Side-chain changes in a nanobody against a TetR-type protein

The target is an HTH tetR-type domain-containing protein, and the sequence used here may be one domain of it. The binding site is a mostly helical surface that mixes glutamates with nonpolar side chains.

Target sequence: MPVDGRVARGDATRRIVLRRAVDIASVEGLDGLSLGRLATELDLSKSGVFALFGSKEELQLAAVETASAIFAENVVEPTLEVEQGIARLRALCANWLDYSERRVFPGGCFFFNTGAEFDARTGRVHDAVANASRAFAQFIRSTAVEARKAGHLRESVDVNRLAFELHALGRAANADSVMFGGTEPYALARAAITARLDAAAVP

Starting nanobody (VHH) sequence: EVQLVESGGGLVQPGGSLTLSCAASGFIIVLMVMAWYRQAPGKKRELVAYILTVGDADYMKSVKGRFTISRDNAKNSVYLQMNSLRAEDTAVYYCAAGFRPDRWKYWGQGTLVTVSS

A model of the two together, with the target as the first chain:
Amino acid sequence: MPVDGRVARGDATRRIVLRRAVDIASVEGLDGLSLGRLATELDLSKSGVFALFGSKEELQLAAVETASAIFAENVVEPTLEVEQGIARLRALCANWLDYSERRVFPGGCFFFNTGAEFDARTGRVHDAVANASRAFAQFIRSTAVEARKAGHLRESVDVNRLAFELHALGRAANADSVMFGGTEPYALARAAITARLDAAAVP
Amino acid sequence: EVQLVESGGGLVQPGGSLTLSCAASGFIIVLMVMAWYRQAPGKKRELVAYILTVGDADYMKSVKGRFTISRDNAKNSVYLQMNSLRAEDTAVYYCAAGFRPDRWKYWGQGTLVTVSS
Repeated sequence: MPVDGRVARGDATRRIVLRRAVDIASVEGLDGLSLGRLATELDLSKSGVFALFGSKEELQLAAVETASAIFAENVVEPTLEVEQGIARLRALCANWLDYSERRVFPGGCFFFNTGAEFDARTGRVHDAVANASRAFAQFIRSTAVEARKAGHLRESVDVNRLAFELHALGRAANADSVMFGGTEPYALARAAITARLDAAAVP
Repeated sequence: EVQLVESGGGLVQPGGSLTLSCAASGFIIVLMVMAWYRQAPGKKRELVAYILTVGDADYMKSVKGRFTISRDNAKNSVYLQMNSLRAEDTAVYYCAAGFRPDRWKYWGQGTLVTVSS
């Protein structure tokens, strides 16, 4: 047994509530979460749901943590299974676009939507969302750094700029697809990412 | 390759303090939930504390108020500050990492803490 249920937050009811919460938040924002609404929608006692979290803020923080775990399962874990170097960087971008396109969260990428909602705010929820977004940007950058160290990218490549460009292409694809529908933004982003990485790669 | 390396273990008197460190390489811990486990001789490995990506921490009952888990994402490291140590805290302490607190994917080799007069 890896961890007891109290410490691991392994309660099945808690998981069901949080899965619903992240799906709601991906569409309506973290501000749209309500303990009472979740209890009603899931046919659970209101006192039981309040006992799990205690406040809206704690629910929002738990939702960010849950979304981070789901993101890691769909994007980070599969990427880390690919050998370090440009292959991993290509896999990172592909897995990330697939995650967004497949609507793992119904509103698209949880972190882009909640990032825009909270970017100008202060407080614990802002800090949690900002930390998650920064962490992913750092993952792209560190993956590019390792690809250059492996000799797969030209030594002249500015890895900070490359990481920014790759991140920007994925953000644009997600934003346009969520706003206007369709999958063409992902096709455009994939083509742009391929061209950018081919230009950065050692011939 | 993802690796976790613990340090800072040693011999300490009851009532003393010790800081354990866990340095990660091969990945960025800012994406991960981090934990400390311990295993006393002849006993099962038990969770001591964990810290979420959002910064919230939780502790086993017997160490709450005495131990503090913290993370330094810039140094890719996690720490366990252990105060008011007792003989029953004697164990090998392990660092663990995963993407949620009920699924630990990576483990260190451990560092021995001995609390003895």

All complexes are modelled, and the binding outcomes are predicted from them rather than measured. Residues are numbered sequentially along each chain, not by an antibody scheme. Every mutation is in the binder, whose recognition loops are CDR1, CDR2 and CDR3. Each mutant is made from the running best and compared with it.

1. The first mutation is T to H at position 53 in CDR2, where threonine hydrogen-bonds to target E65 and has a backbone hydrogen bond with target N131. The variant is predicted to bind worse, so threonine stays. Histidine rests against target S68 and makes neither bond. Its rigid, mostly neutral ring may be a poor match for this spot.

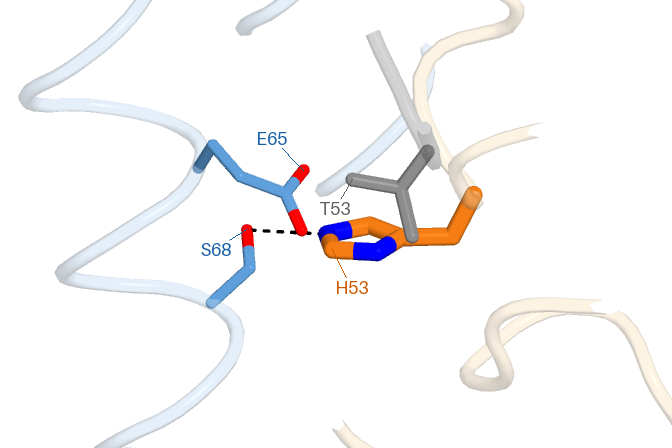
T to H at position 53, with the old side chain gray, the new one orange, and target E65 and S68 blue. Dashes in these pictures mark polar contacts in a single prediction; the discussion ignores those that don't recur across predictions.

2. D to Y at position 102 in CDR3 replaces an aspartate that forms a salt bridge with target R15. The takeaway is that predicted binding holds steady, and the running best is unchanged. Tyrosine only grazes target D4, G5 and R6. The binder shifts, and new contacts, including a salt bridge from its E1 to target R88, may offset the loss.

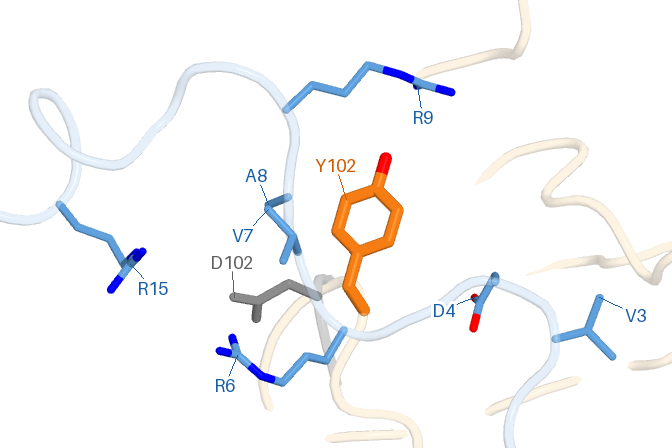
D to Y at position 102, near target D4, R6 and R15.

3. T to R at position 53 replaces the threonine bonded to target E65 and N131. The mutation is expected to leave the binder binding more tightly, and this mutant becomes the running best. Arginine lies against target E65 and S68, making a salt bridge and a backbone hydrogen bond with E65. Binder R103 also gains a salt bridge to target E77. A long, positive side chain likely suits this acidic surface.

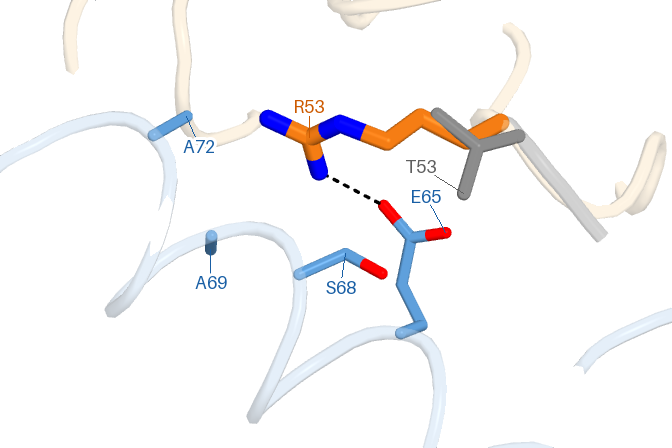
T to R at position 53, with target E65, S68, A69 and A72.

4. D to E at position 58 in CDR2 lengthens a side chain that only brushes target G5. The variant is predicted to bind about equally and is set aside. Glutamate brushes target V3 instead, while binder D56 gains a salt bridge to target R124. Keeping the same charge at the interface's edge probably changes little.

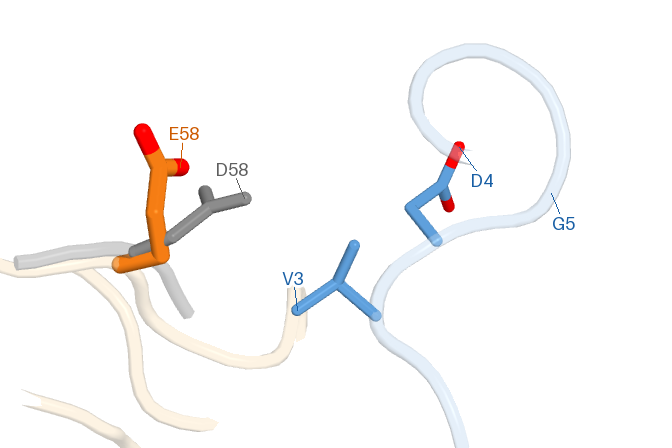
D to E at position 58, with target V3, D4 and G5.

5. This mutant combines I to R at position 28 in CDR1 with D to N at position 58. The isoleucine sits against target Q138 and F139, and the aspartate grazes target G5. Predicted binding deteriorates, so neither mutation is kept. Neither new residue holds a steady contact. Lost nonpolar packing at position 28 is a plausible cause, though the two effects cannot be separated.

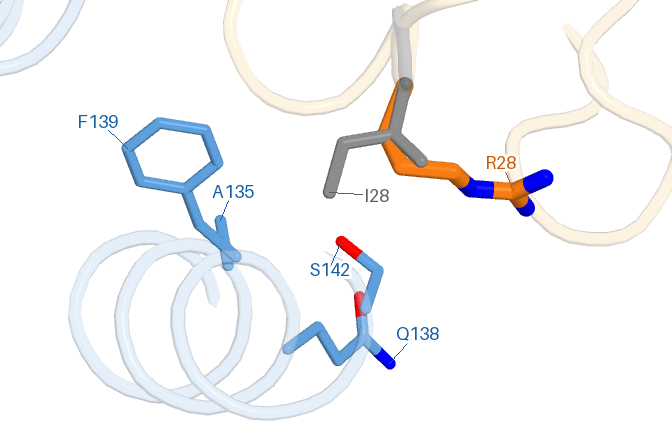
I to R at position 28, with target A135, Q138, F139 and S142.

6. M to F at position 32 in CDR1 comes with F to Y at position 99 in CDR3. The methionine has no stable contact, whereas the old phenylalanine lies on target A72, V76 and E77. The pair is expected to tighten binding, and both mutations enter the running best. Binder F32 lightly touches target L80, and Y99 keeps the old ring's contacts while adding target E73. Binder V54 and D56 gain contacts with target E65 and R124, respectively. Broader coverage may explain the gain, but neither mutation can be credited alone.

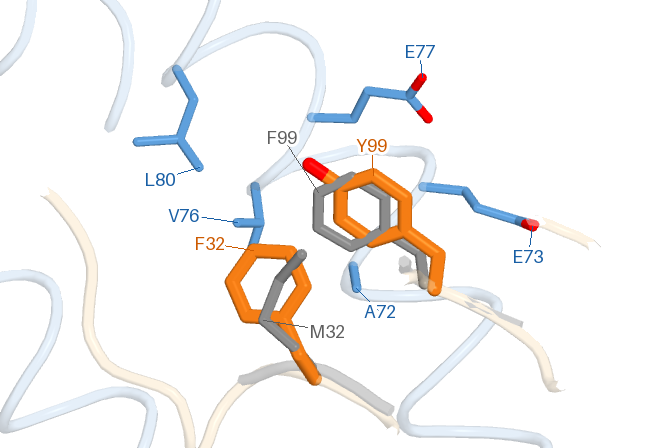
M to F at position 32 and F to Y at position 99, with target A72, E73, V76, E77 and L80.

7. Y to R at position 99 removes the ring lying on target A72, E73, V76 and E77. The variant binds about equally in the model, so tyrosine stays. Arginine forms salt bridges with target E73 and E77, but the binder shifts and loses several CDR2 contacts, including the bridge from its D56 to target R124. Gains and losses appear to cancel.

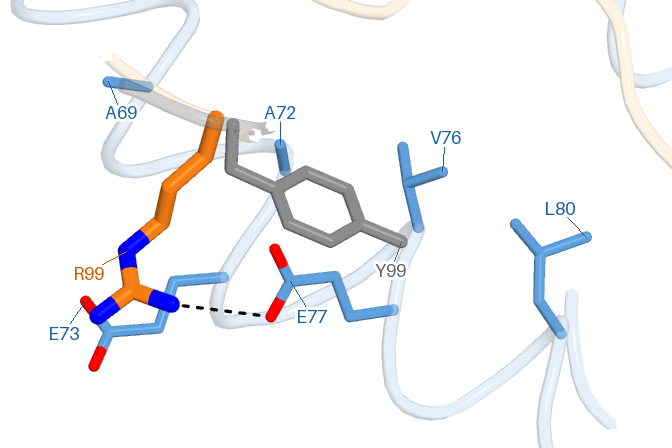
Y to R at position 99, near target A69, E73, V76 and E77.

8. Y to N at position 99 and D to P at position 102 replace that same ring and the salt-bridge partner of target R15. Here the takeaway is that computed binding deteriorates, and both mutations are dropped. Asparagine hydrogen-bonds to target E73 and the backbone of A69, while proline scarcely reaches target V7. Binder R103 and K105 lose salt bridges to the target's glutamates. The new hydrogen bonds probably cannot repay the combined loss of packing and charge pairing.

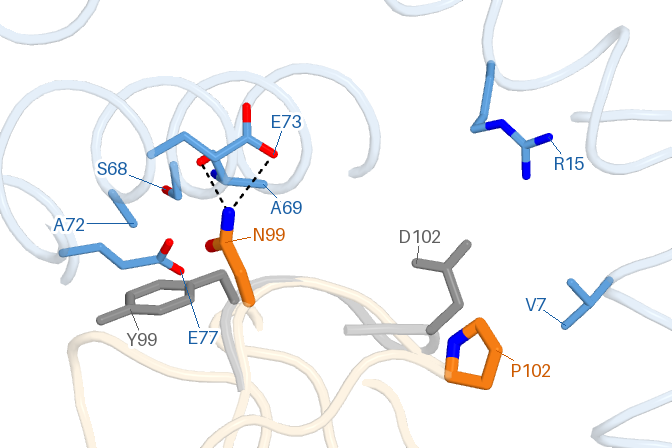
Y to N at position 99 and D to P at position 102, near target V7, R15, A69, E73 and E77.

9. D to E at position 58 is tried on the current running best, where the aspartate touches target G5 and hydrogen-bonds to its backbone. The mutation is expected to leave binding about as tight, and aspartate stays. Glutamate makes no lasting contact, which suggests that the bond to G5 contributes little.

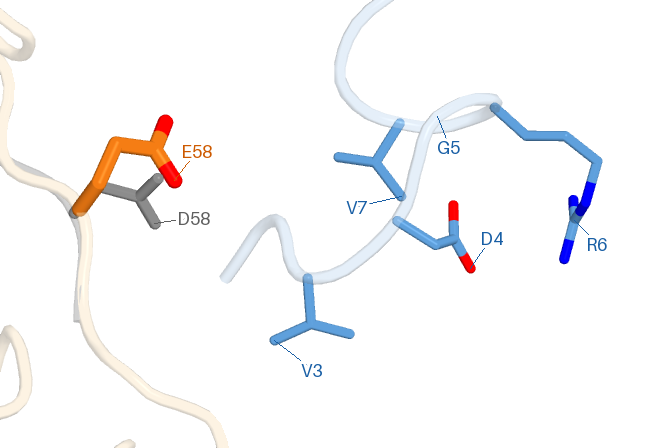
D to E at position 58, with target residues V3 through V7.

10. V to T at position 30 in CDR1 puts a hydroxyl in place of a methyl group on a residue resting against target A135. The variant is predicted to bind about equally and is not kept. Threonine touches target N131 and A135, while binder K105 loses its salt bridge to target E77. The two side chains have similar shapes, which may make them interchangeable here.

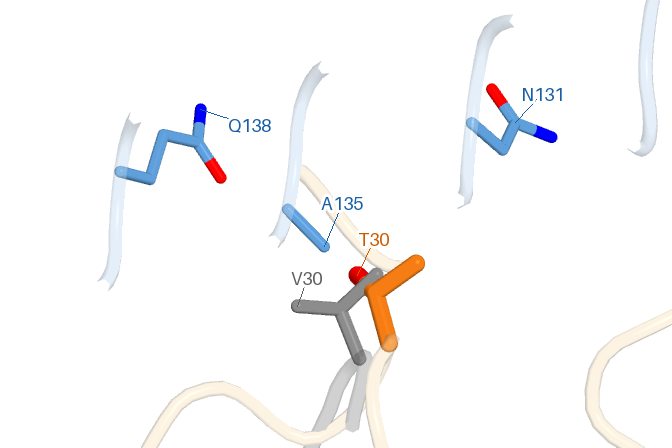
V to T at position 30, with target N131, A135 and Q138.

11. R to H at position 53 replaces the arginine that spans target E65, S68 and A69 and pairs with the charge of E65. Predicted binding deteriorates sharply, so arginine stays. Histidine still hydrogen-bonds to E65 and touches S68, but the salt bridge is gone, and both this residue and binder R100 lose contact with target A69. Hydrogen bonds apparently cannot replace arginine's charge and reach.

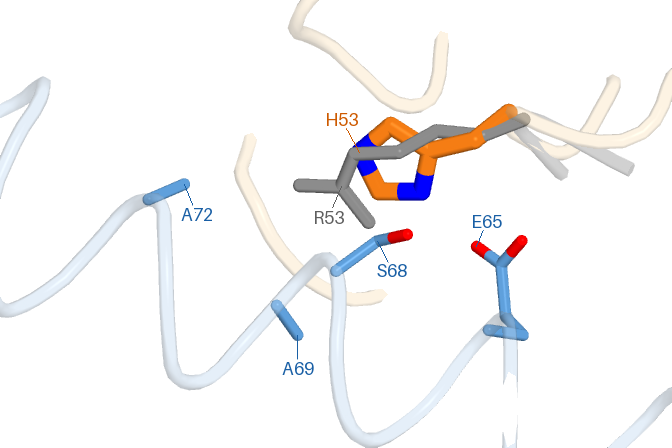
R to H at position 53, with target E65, S68, A69 and A72.

12. V to G at position 30 removes the side chain that rests on target A135. The mutation is expected to leave the binder binding more tightly, and this mutant becomes the running best. Glycine hardly touches A135, but binder I28 now settles against that alanine, and binder F32 against target V76. Removing a branched side chain may give CDR1 the room or flexibility to seat these neighbours.

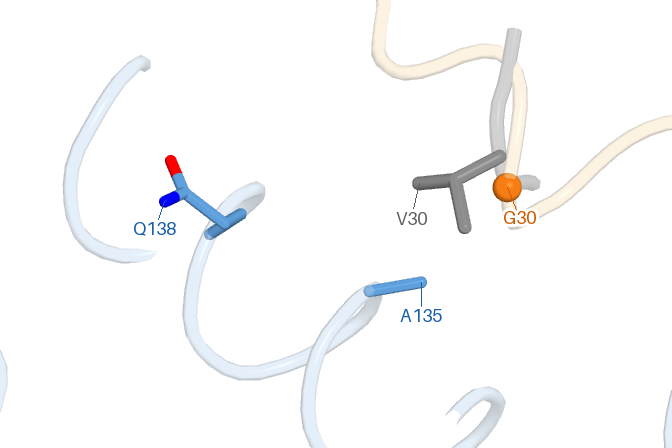
V to G at position 30, with target A135 and Q138.

13. R to N at position 53 and Y to A at position 99 replace the arginine paired with target E65 and the ring covering target A72, E73, V76 and E77. The variant is predicted to bind worse and is discarded. Asparagine contacts E65 without a salt bridge, and alanine reaches only target A69 and E73. Binder L31 also loses contact with target V76 and F139. Lost charge pairing and reduced packing may both contribute.

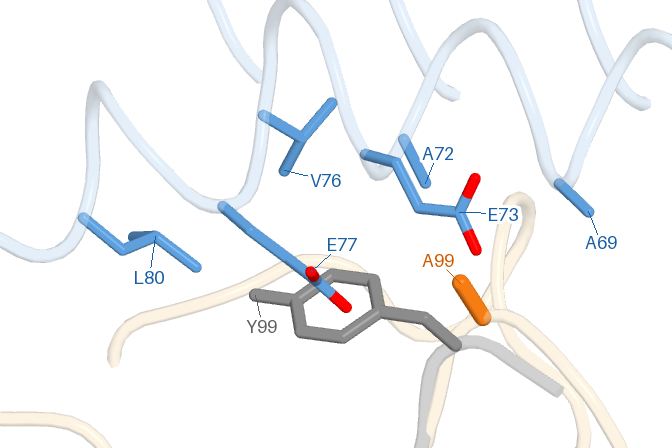
Y to A at position 99, near target A69, A72, E73, V76 and E77.

14. R to H at position 53 again replaces the arginine on target E65, S68 and A69, now with glycine at binder position 30. The takeaway is that modelled binding deteriorates greatly, and the running best stands. Histidine hydrogen-bonds to E65 but lacks the salt bridge and the A69 contact. With no contacts lost elsewhere, the cause is likely local.

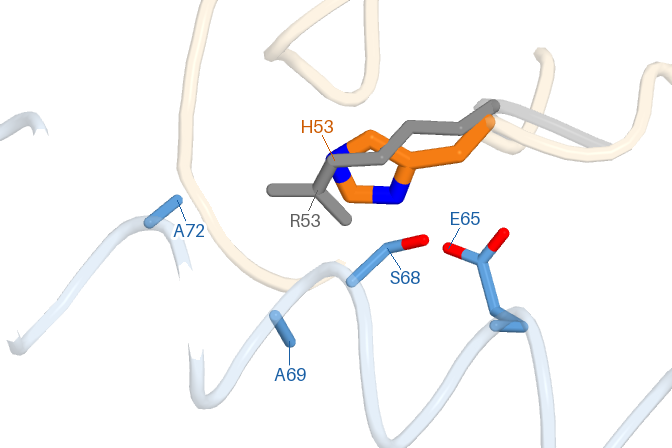
R to H at position 53, beside target E65, S68, A69 and A72.

15. R to E at position 53 comes with Y to N at position 106 in CDR3. The arginine pairs with target E65, and the tyrosine skims target L80. The pair is expected to leave binding far weaker, and neither mutation is kept. The model cannot place this mutant reliably, so its contacts are unknown. Repulsion between binder E53 and target E65 is plausible, though position 106 may also matter.

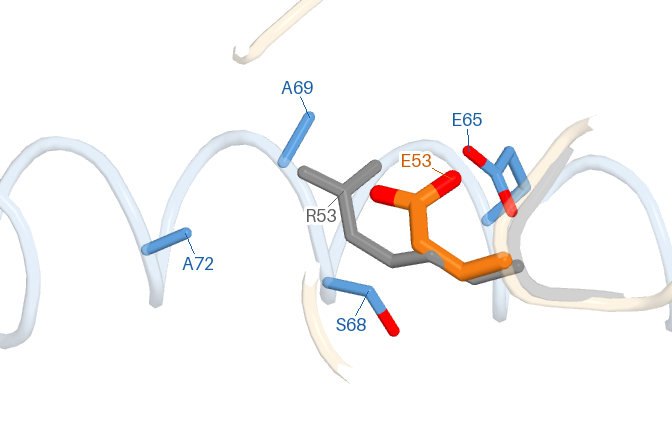
R to E at position 53, with the mutant laid onto the earlier design's pose, beside target E65, S68, A69 and A72.

The best design overall is mutant 12, which carries V to G at position 30, M to F at 32, T to R at 53 and F to Y at 99. It is predicted to bind far better than the start, and its interface is modelled with confidence.

Final sequence: EVQLVESGGGLVQPGGSLTLSCAASGFIIGLFVMAWYRQAPGKKRELVAYILRVGDADYMKSVKGRFTISRDNAKNSVYLQMNSLRAEDTAVYYCAAGYRPDRWKYWGQGTLVTVSS

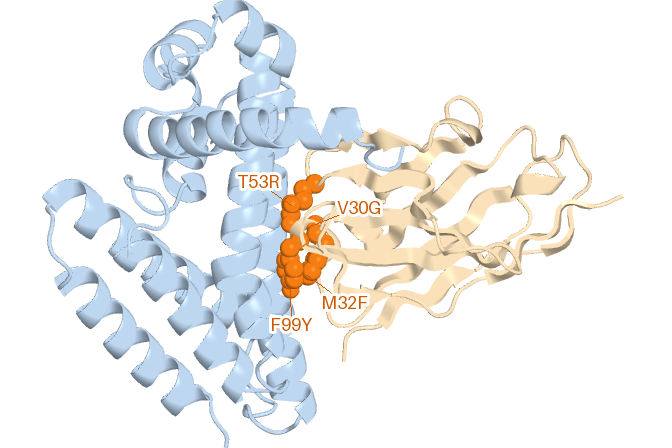
The whole final complex, with the target pale blue, the binder pale orange, and side chains that differ from the start as orange spheres.

The predictions favor a binder that meets this target's glutamates with positive charge. The clearest preference is arginine at binder position 53, facing target E65, while binder R100, R103 and K105 pair with the acidic stretch of target E73, E77 and E81. They also favor nonpolar CDR1 residues (I28, L31 and F32) over target V76, A135 and F139, with glycine at binder position 30. Binder position 99 appears to suit a large side chain: tyrosine, whose benefit is seen only alongside F32, or arginine, which does about as well.

Binder positions 58 and 102 tolerate the single mutations tried. The predictions argue most directly against histidine at 53. Less certainly, because the evidence comes from double mutants, they disfavor glutamate or asparagine at 53, a small residue at 99 and arginine at 28.